Designing a nanobody against ABHD10

The target is a gammaproteobacterial protein annotated as the palmitoyl-protein thioesterase ABHD10, possibly a single domain of it.

Target sequence: MINPTVVFSHGQESGPWGTKINAMSKEAQSLGFEVESIDYQGISDPTERVQKLEKFCSKLEKPPVLIGSSMGGYVATAAAMNVNAIGLFVLAPAYFMPGYEDLMPAPPKIPIVIVHGWRDDVVPVSNSIRFASDCYAELHIVDGDHRLTSNIKEINFFLKNFLTRIVG

Starting nanobody: QVQLQESGGGLVQPGGSLRLSCAASGTISSIFYLGWYRQAPGKERELVASITTRGRIHYAESVEGRFTISRDNVKNTLYLQMNSLKPEDTAMYYCRDIFGESWGQGTQVTVSS

Backbone model:
Amino acid sequence: MINPTVVFSHGQESGPWGTKINAMSKEAQSLGFEVESIDYQGISDPTERVQKLEKFCSKLEKPPVLIGSSMGGYVATAAAMNVNAIGLFVLAPAYFMPGYEDLMPAPPKIPIVIVHGWRDDVVPVSNSIRFASDCYAELHIVDGDHRLTSNIKEINFFLKNFLTRIVG
Amino acid sequence: QVQLQESGGGLVQPGGSLRLSCAASGTISSIFYLGWYRQAPGKERELVASITTRGRIHYAESVEGRFTISRDNVKNTLYLQMNSLKPEDTAMYYCRDIFGESWGQGTQVTVSS
């Protein structure tokens, strides 16, 4: 069985190899996945980030698994249908931001896992509850803030279970 | 990282006007979602206006028609023009990258006779 590529999308103020992406990439690699992390630094417009992700994925031989954090969670979600993603795993995704709710894509009809912190003061956890209830996505709410850096162990536990089910 | 600094608050009478400024330490056009928030005593912070790099603007219902947000990418400054001020507009006002993780010190607006 040949595993798909896991493609990471970082948030607005981070880079392609921050603490969370490094930890998740090691978990994915330990399960036999190839990993790619797109560098969006210098691109502030989420629509341009979606286009970059779509262009990158068009070169892949097999449909990807998309993983994203914050703005990158939105970007991965928005690209998922166009790149034929087979799974979507997002951290504190920037869903339904005030005044820009109409930019939300239709929920992709693929396996989705959302991890969100109760104490997130950047993206309210209620936005992930709303999205998950609309499409019956798997939602994990943990005792964490927007960055979830104190929750890396929980994130990798959920990620391992998710990736195992996707290829399993 | 672009740092943002608020100014322009003060004491005004009901019906008065103020213009708040938000100076950036770096290039403001690199921040896609900019906004003004406010926090009244004993209340939570709320978004009052936002603007994207493409000029898309959002106002809270409570301030629509009275407040005008604008950005000047040449001067690296975000503005909030506040007209027809009411006592309920009394608050600490903050400019912010909407996806930012920290808050500045803010600028106080007090509307009182």

The site is mostly loops, with some helix. It offers nonpolar surface at target M71, A94, M97 and P98, an aromatic ring at Y100, polar groups at Q12 and S44, and charges including E13, D45, E48, D102, D121 and R147.

All structures here are modelled, and every verdict on binding is a prediction from a computed interface score, not a measurement. Numbering runs sequentially along each chain, without an antibody scheme. Replacements are always in the binder, and each mutant is made from and compared with the incumbent, the best design so far.

What happens with Y33I in CDR1 and F99H in CDR3? Prediction: the mutant binds far worse, and the starting design stays. Binder Y33 has no steady contact, but F99 rests against target Q12, M71, A94 and M97. The mutant has no reliable placement, perhaps because histidine is too polar for that largely greasy patch.

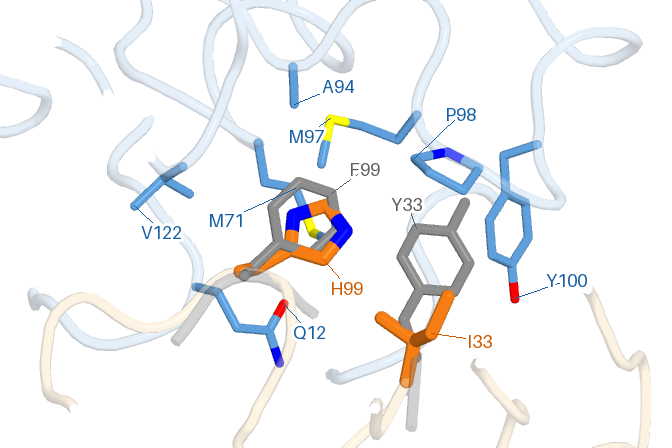
F99H and Y33I near target M71, M97 and Y100, with old side chains gray, new ones orange and target residues blue. Here and below, any dashes link polar atoms that lie close in one sampled model; the text follows the consensus of the predictions, so the two can differ.

And I98M with F99Y, both in CDR3? Prediction: binding is far stronger, making this the incumbent. Binder I98 only grazes target M97 and V122, whereas the flexible methionine lies against target P98. Tyrosine keeps the phenylalanine's partners. Elsewhere, binder R54 gains a salt bridge to target E48, and binder E101 meets target V122.

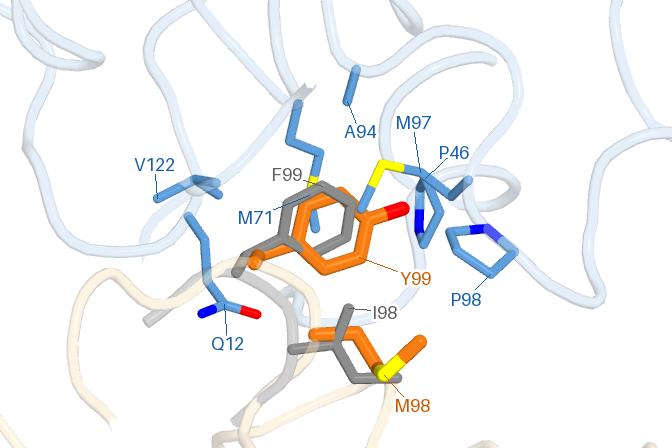
F99Y and I98M beside target Q12, M71, M97 and P98.

How does M98I with Y99S fare? Prediction: it is far inferior by the score. No dependable pose emerges. Isoleucine is compatible with a pose in the starting design, so suspicion falls on serine, presumably too small to cover target M71, A94 and M97.

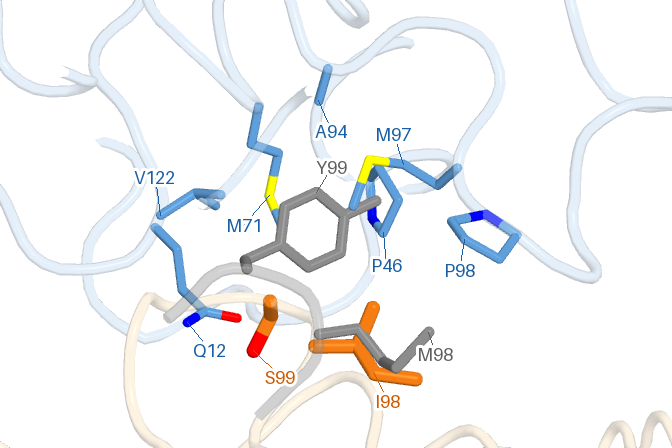
Y99S and M98I, laid onto the earlier design's pose, near target M71, A94, M97 and P98.

What of F32L in CDR1, with T53A and R54H in CDR2? Prediction: these greatly diminish binding. Binder F32 lies against target S44, D45, P46 and Y100, T53 brushes target S44, and R54 pairs with target D45 and E48. The mutant cannot be placed with confidence; losing either the ring or the charge could be responsible.

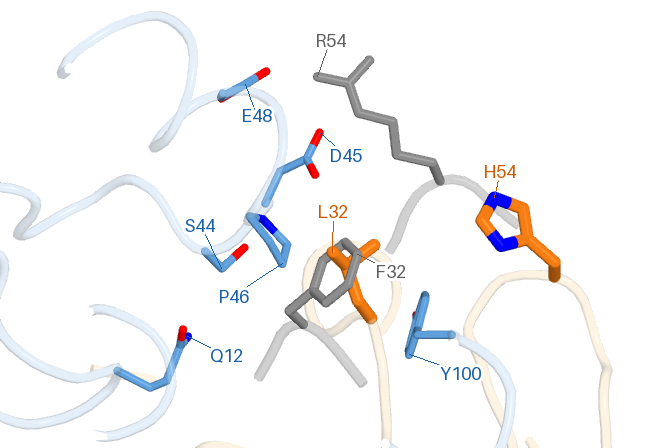
F32L and R54H by target S44, D45, P46 and E48.

Where do S30G, Y33L and E101S take us? Prediction: to plainly stronger binding and a new incumbent. Glycine stays peripheral, near target Q12 and S44. Leucine keeps contact with target Y100 but gives up the tyrosine's contact and hydrogen bond with target P98, while serine surrenders a salt bridge to target R147. Hydrogen bonds appear elsewhere: binder F32's backbone to target Q12, and binder S50 and R56's backbone to target Y100, which F32 no longer touches. Smaller side chains may let the loops settle closer.

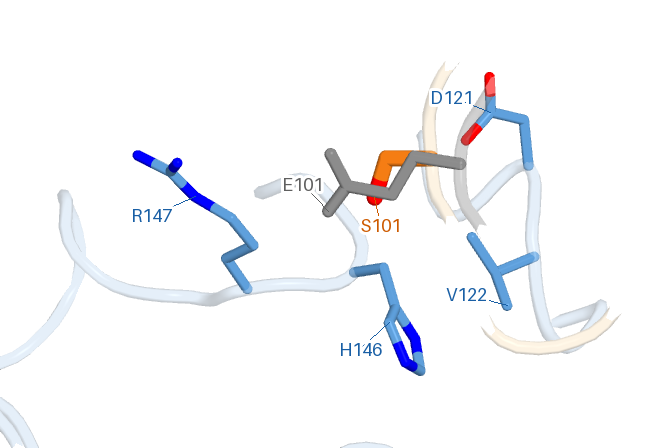
E101S beside target D121, V122, H146 and R147.

Suppose we make L33Q, R96W and Y99H? Prediction: binding is much weaker, so the incumbent stands. No convincing pose is found. Polar groups replace the binder's leucine against target Y100 and its tyrosine against target M71 and M97, while tryptophan cannot reproduce binder R96's salt bridge to target D121. Any of these could matter.

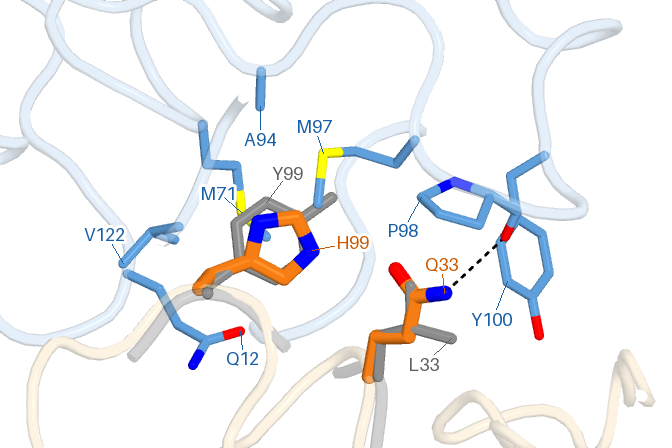
Y99H and L33Q near target M71, M97 and Y100.

What do R54K, D97Y and S101H do together? Prediction: they sharply diminish binding. Lysine still pairs with target D45 and E48, and histidine settles against target H146 and R147. Tyrosine trades the aspartate's hydrogen bond to target Q12 for one to target E13, removing a close approach of like charges. These reasonable-looking contacts do not explain the loss.

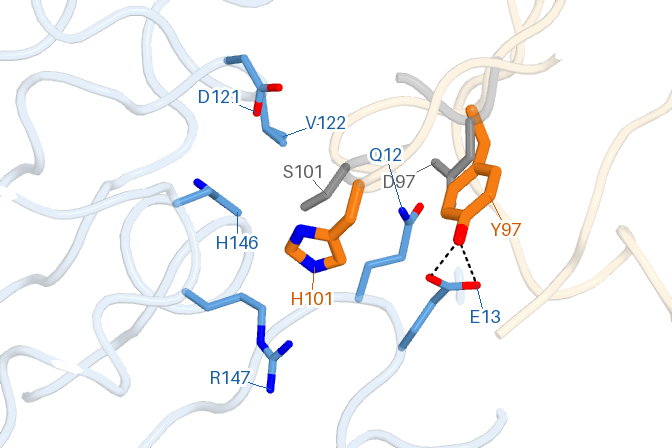
S101H and D97Y among target Q12, E13, H146 and R147.

How about R54Q, I57V and M98A? Prediction: the mutant is plainly inferior by the score. Neutral glutamine offers a hydrogen bond to target D45 in place of salt bridges to D45 and E48. Alanine no longer reaches target P98, and valine, like isoleucine, merely skims target Y100. The lost charge and shorter reach are both plausible causes.

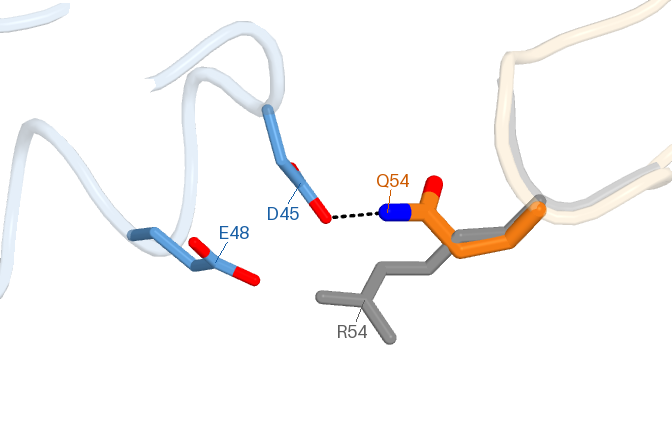
R54Q facing target D45 and E48.

What follows from F32Y with D97A? Prediction: much weaker binding. Tyrosine still covers target S44, D45 and P46, but its backbone loses the hydrogen bond to target Q12. Alanine drops the aspartate's bond to that same glutamine, and binder R96 loses its bond to the backbone of target D121. Added CDR3 contacts with target M97, V122 and V123 apparently cannot compensate.

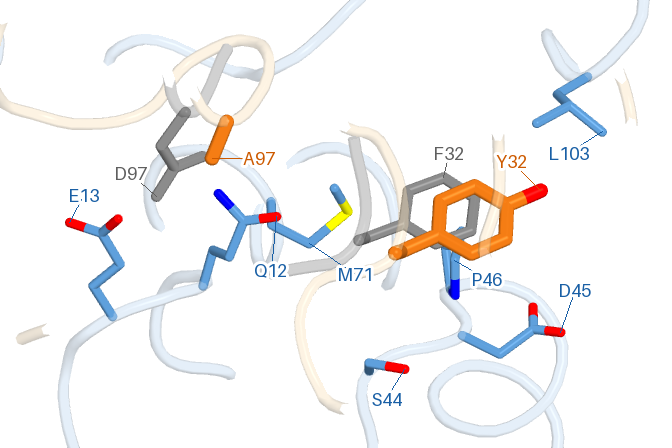
F32Y and D97A near target Q12, E13, S44, D45 and P46.

Now take G100Y and S101R in CDR3: what changes? Prediction: the mutant binds far worse. The original small residues only skirt the target around V122, and the new pair yields no trustworthy pose. Crowding is a possible cause, as is bringing a positive charge near target R147.

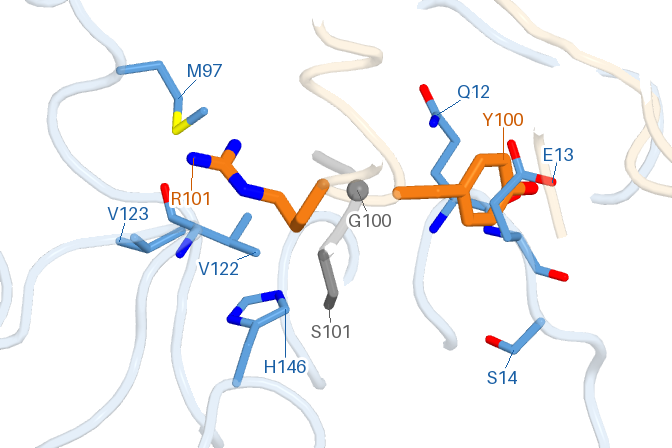
S101R and G100Y, laid onto the earlier design's pose, near target E13, V122 and H146.

What if L33Y and M98I restore two starting residues? Prediction: binding is far weaker. Tyrosine regains its hydrogen bond to the backbone of target P98, but isoleucine loses contact with that proline. Although binder F32 now touches target Y100 and binder H58 touches target P98, the hydrogen bonds from binder F32 to target Q12 and from binder S50 and R56 to target Y100 vanish. That network may be worth more than the tyrosine's bond.

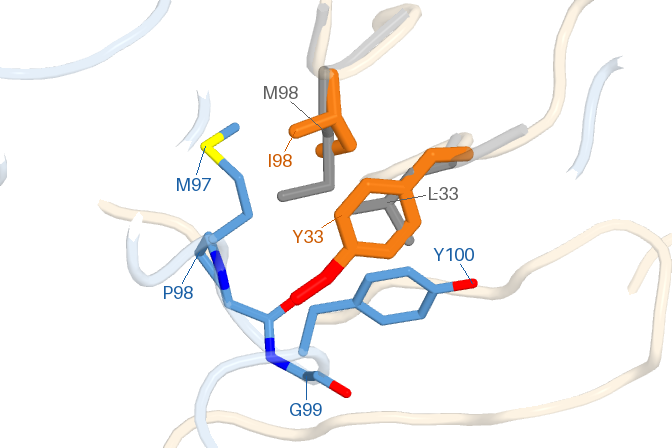
L33Y and M98I along target M97, P98, G99 and Y100.

What about Y99F with G100S? Prediction: binding is about the same, and the incumbent is kept. Phenylalanine meets target Q12, M71, A94 and M97 just as tyrosine does, serine stays marginal near target V122, and binder F32 adds contact with target M71. The hydroxyl looks dispensable, hinting that the earlier gain from I98M with F99Y owes more to methionine.

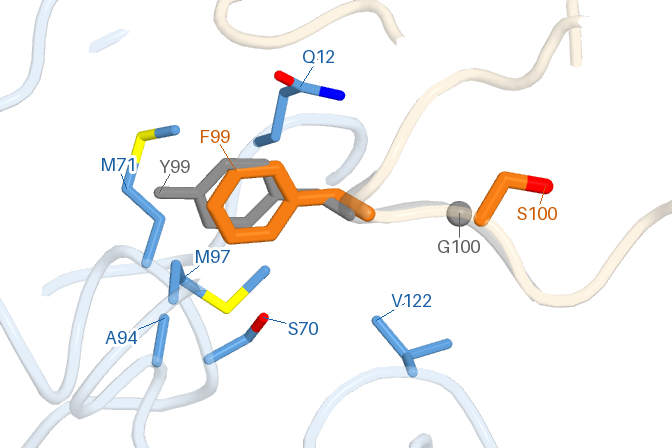
Y99F and G100S by target Q12, M71, A94, M97 and V122.

How does the design respond to H58T in CDR2 and D97S in CDR3? Prediction: it binds much worse. Threonine retains the histidine's contacts with target G99 and Y100, while serine keeps the hydrogen bond to target Q12 and removes the like charge near target E13. The contacts leave this unexplained, though every mutant lacking binder D97 fares badly.

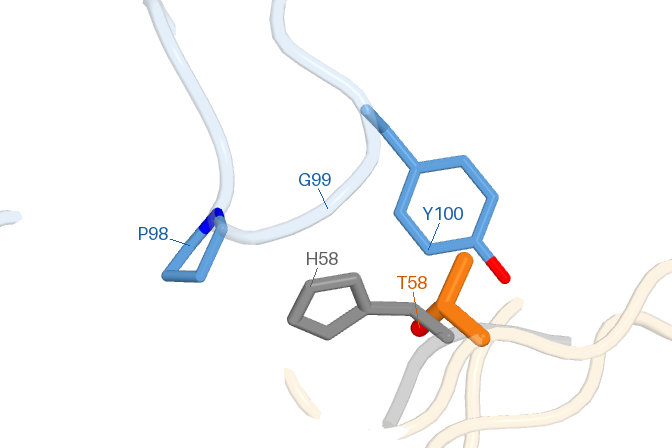
H58T next to target P98, G99 and Y100.

And S29R with F32L, both in CDR1? Prediction: the pair greatly diminishes binding. Binder S29 hardly meets target S44, while F32 spreads over target S44, D45 and P46. The mutant's placement is uncertain; leucine may be a poor substitute for a flat ring, although arginine could also contribute.

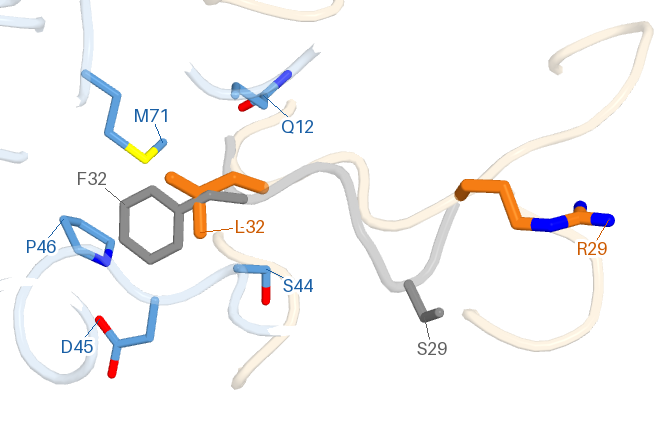
F32L and S29R near target Q12, S44, D45 and P46.

What does Y99T with G100S give? Prediction: far weaker binding. Threonine touches and hydrogen-bonds to target Q12 but abandons target M71, A94 and M97. Serine now contacts target E13, binder F32 gains target M71, and binder H58 leaves target Y100. This mutant differs from the neutral Y99F and G100S pair only at binder position 99, which singles out the loss of the ring.

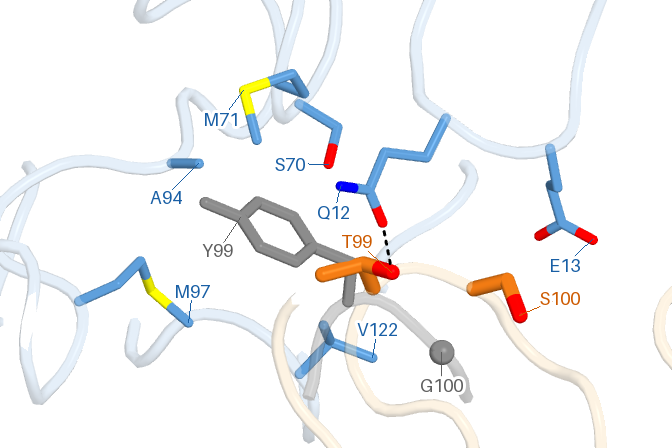
Y99T and G100S among target Q12, E13, M71, A94 and M97.

What comes of F32L with T52F? Prediction: a design far inferior by the score. No pose is credible. Phenylalanine may be too bulky where binder T52 sits against target Y100, but F32L also accompanies large losses with other partners, so we cannot separate the effects.

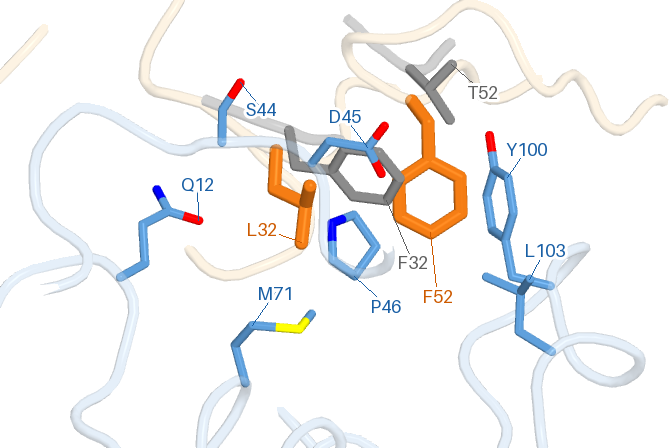
F32L and T52F near target S44, P46 and Y100.

How do T52S and I57T in CDR2 fare? Prediction: they plainly boost binding and are carried forward. Serine still lies against target Y100, and threonine still only brushes it, though binder H58 loses touch with that ring. The gains are in CDR1, where binder S29's backbone hydrogen-bonds to target S44 and binder F32 reaches target M71 and L103. Trimming CDR2 may allow a small, favorable shift.

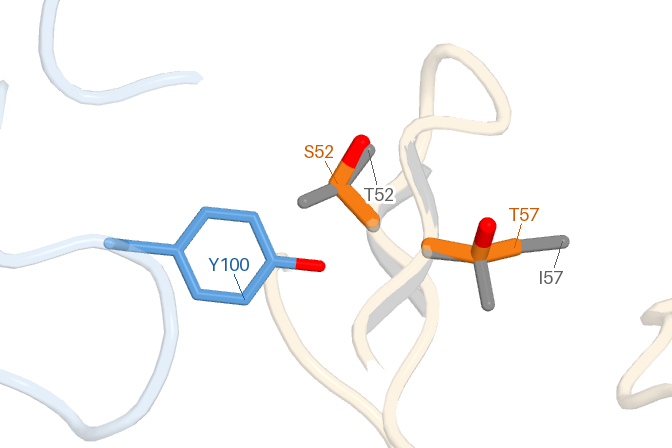
T52S and I57T beside target Y100.

This mutant is the best overall, carrying S30G, Y33L, T52S, I57T, I98M, F99Y and E101S. Its modelled interface is confident, and it is predicted to bind far better than the start.

Final nanobody: QVQLQESGGGLVQPGGSLRLSCAASGTISGIFLLGWYRQAPGKERELVASISTRGRTHYAESVEGRFTISRDNVKNTLYLQMNSLKPEDTAMYYCRDMYGSSWGQGTQVTVSS

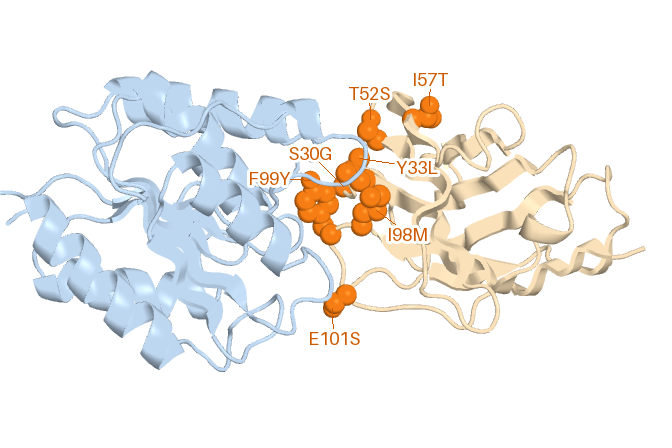
The whole final complex, with the target pale blue, the binder pale orange and side chains that differ from the start as orange spheres.

So what does this target want? Most clearly, the predictions favor phenylalanine or tyrosine at binder position 99, covering target Q12, M71, A94 and M97. Other preferences are less certain because replacements come in groups. They include binder F32 over target S44, D45 and P46, binder M98 reaching target P98, and binder L33 and a small residue at 52 against target Y100.

Around this core, the favored designs keep binder R54 for target D45 and E48, R56 for target D102, R96 for target D121, and D97 for target Q12, despite the nearby acid. The predictions discourage histidine or small polar residues at binder position 99, leucine at 32, and bulk at 52, 100 or 101. They also caution against keeping every salt bridge on principle, since the best design does without the one to target R147.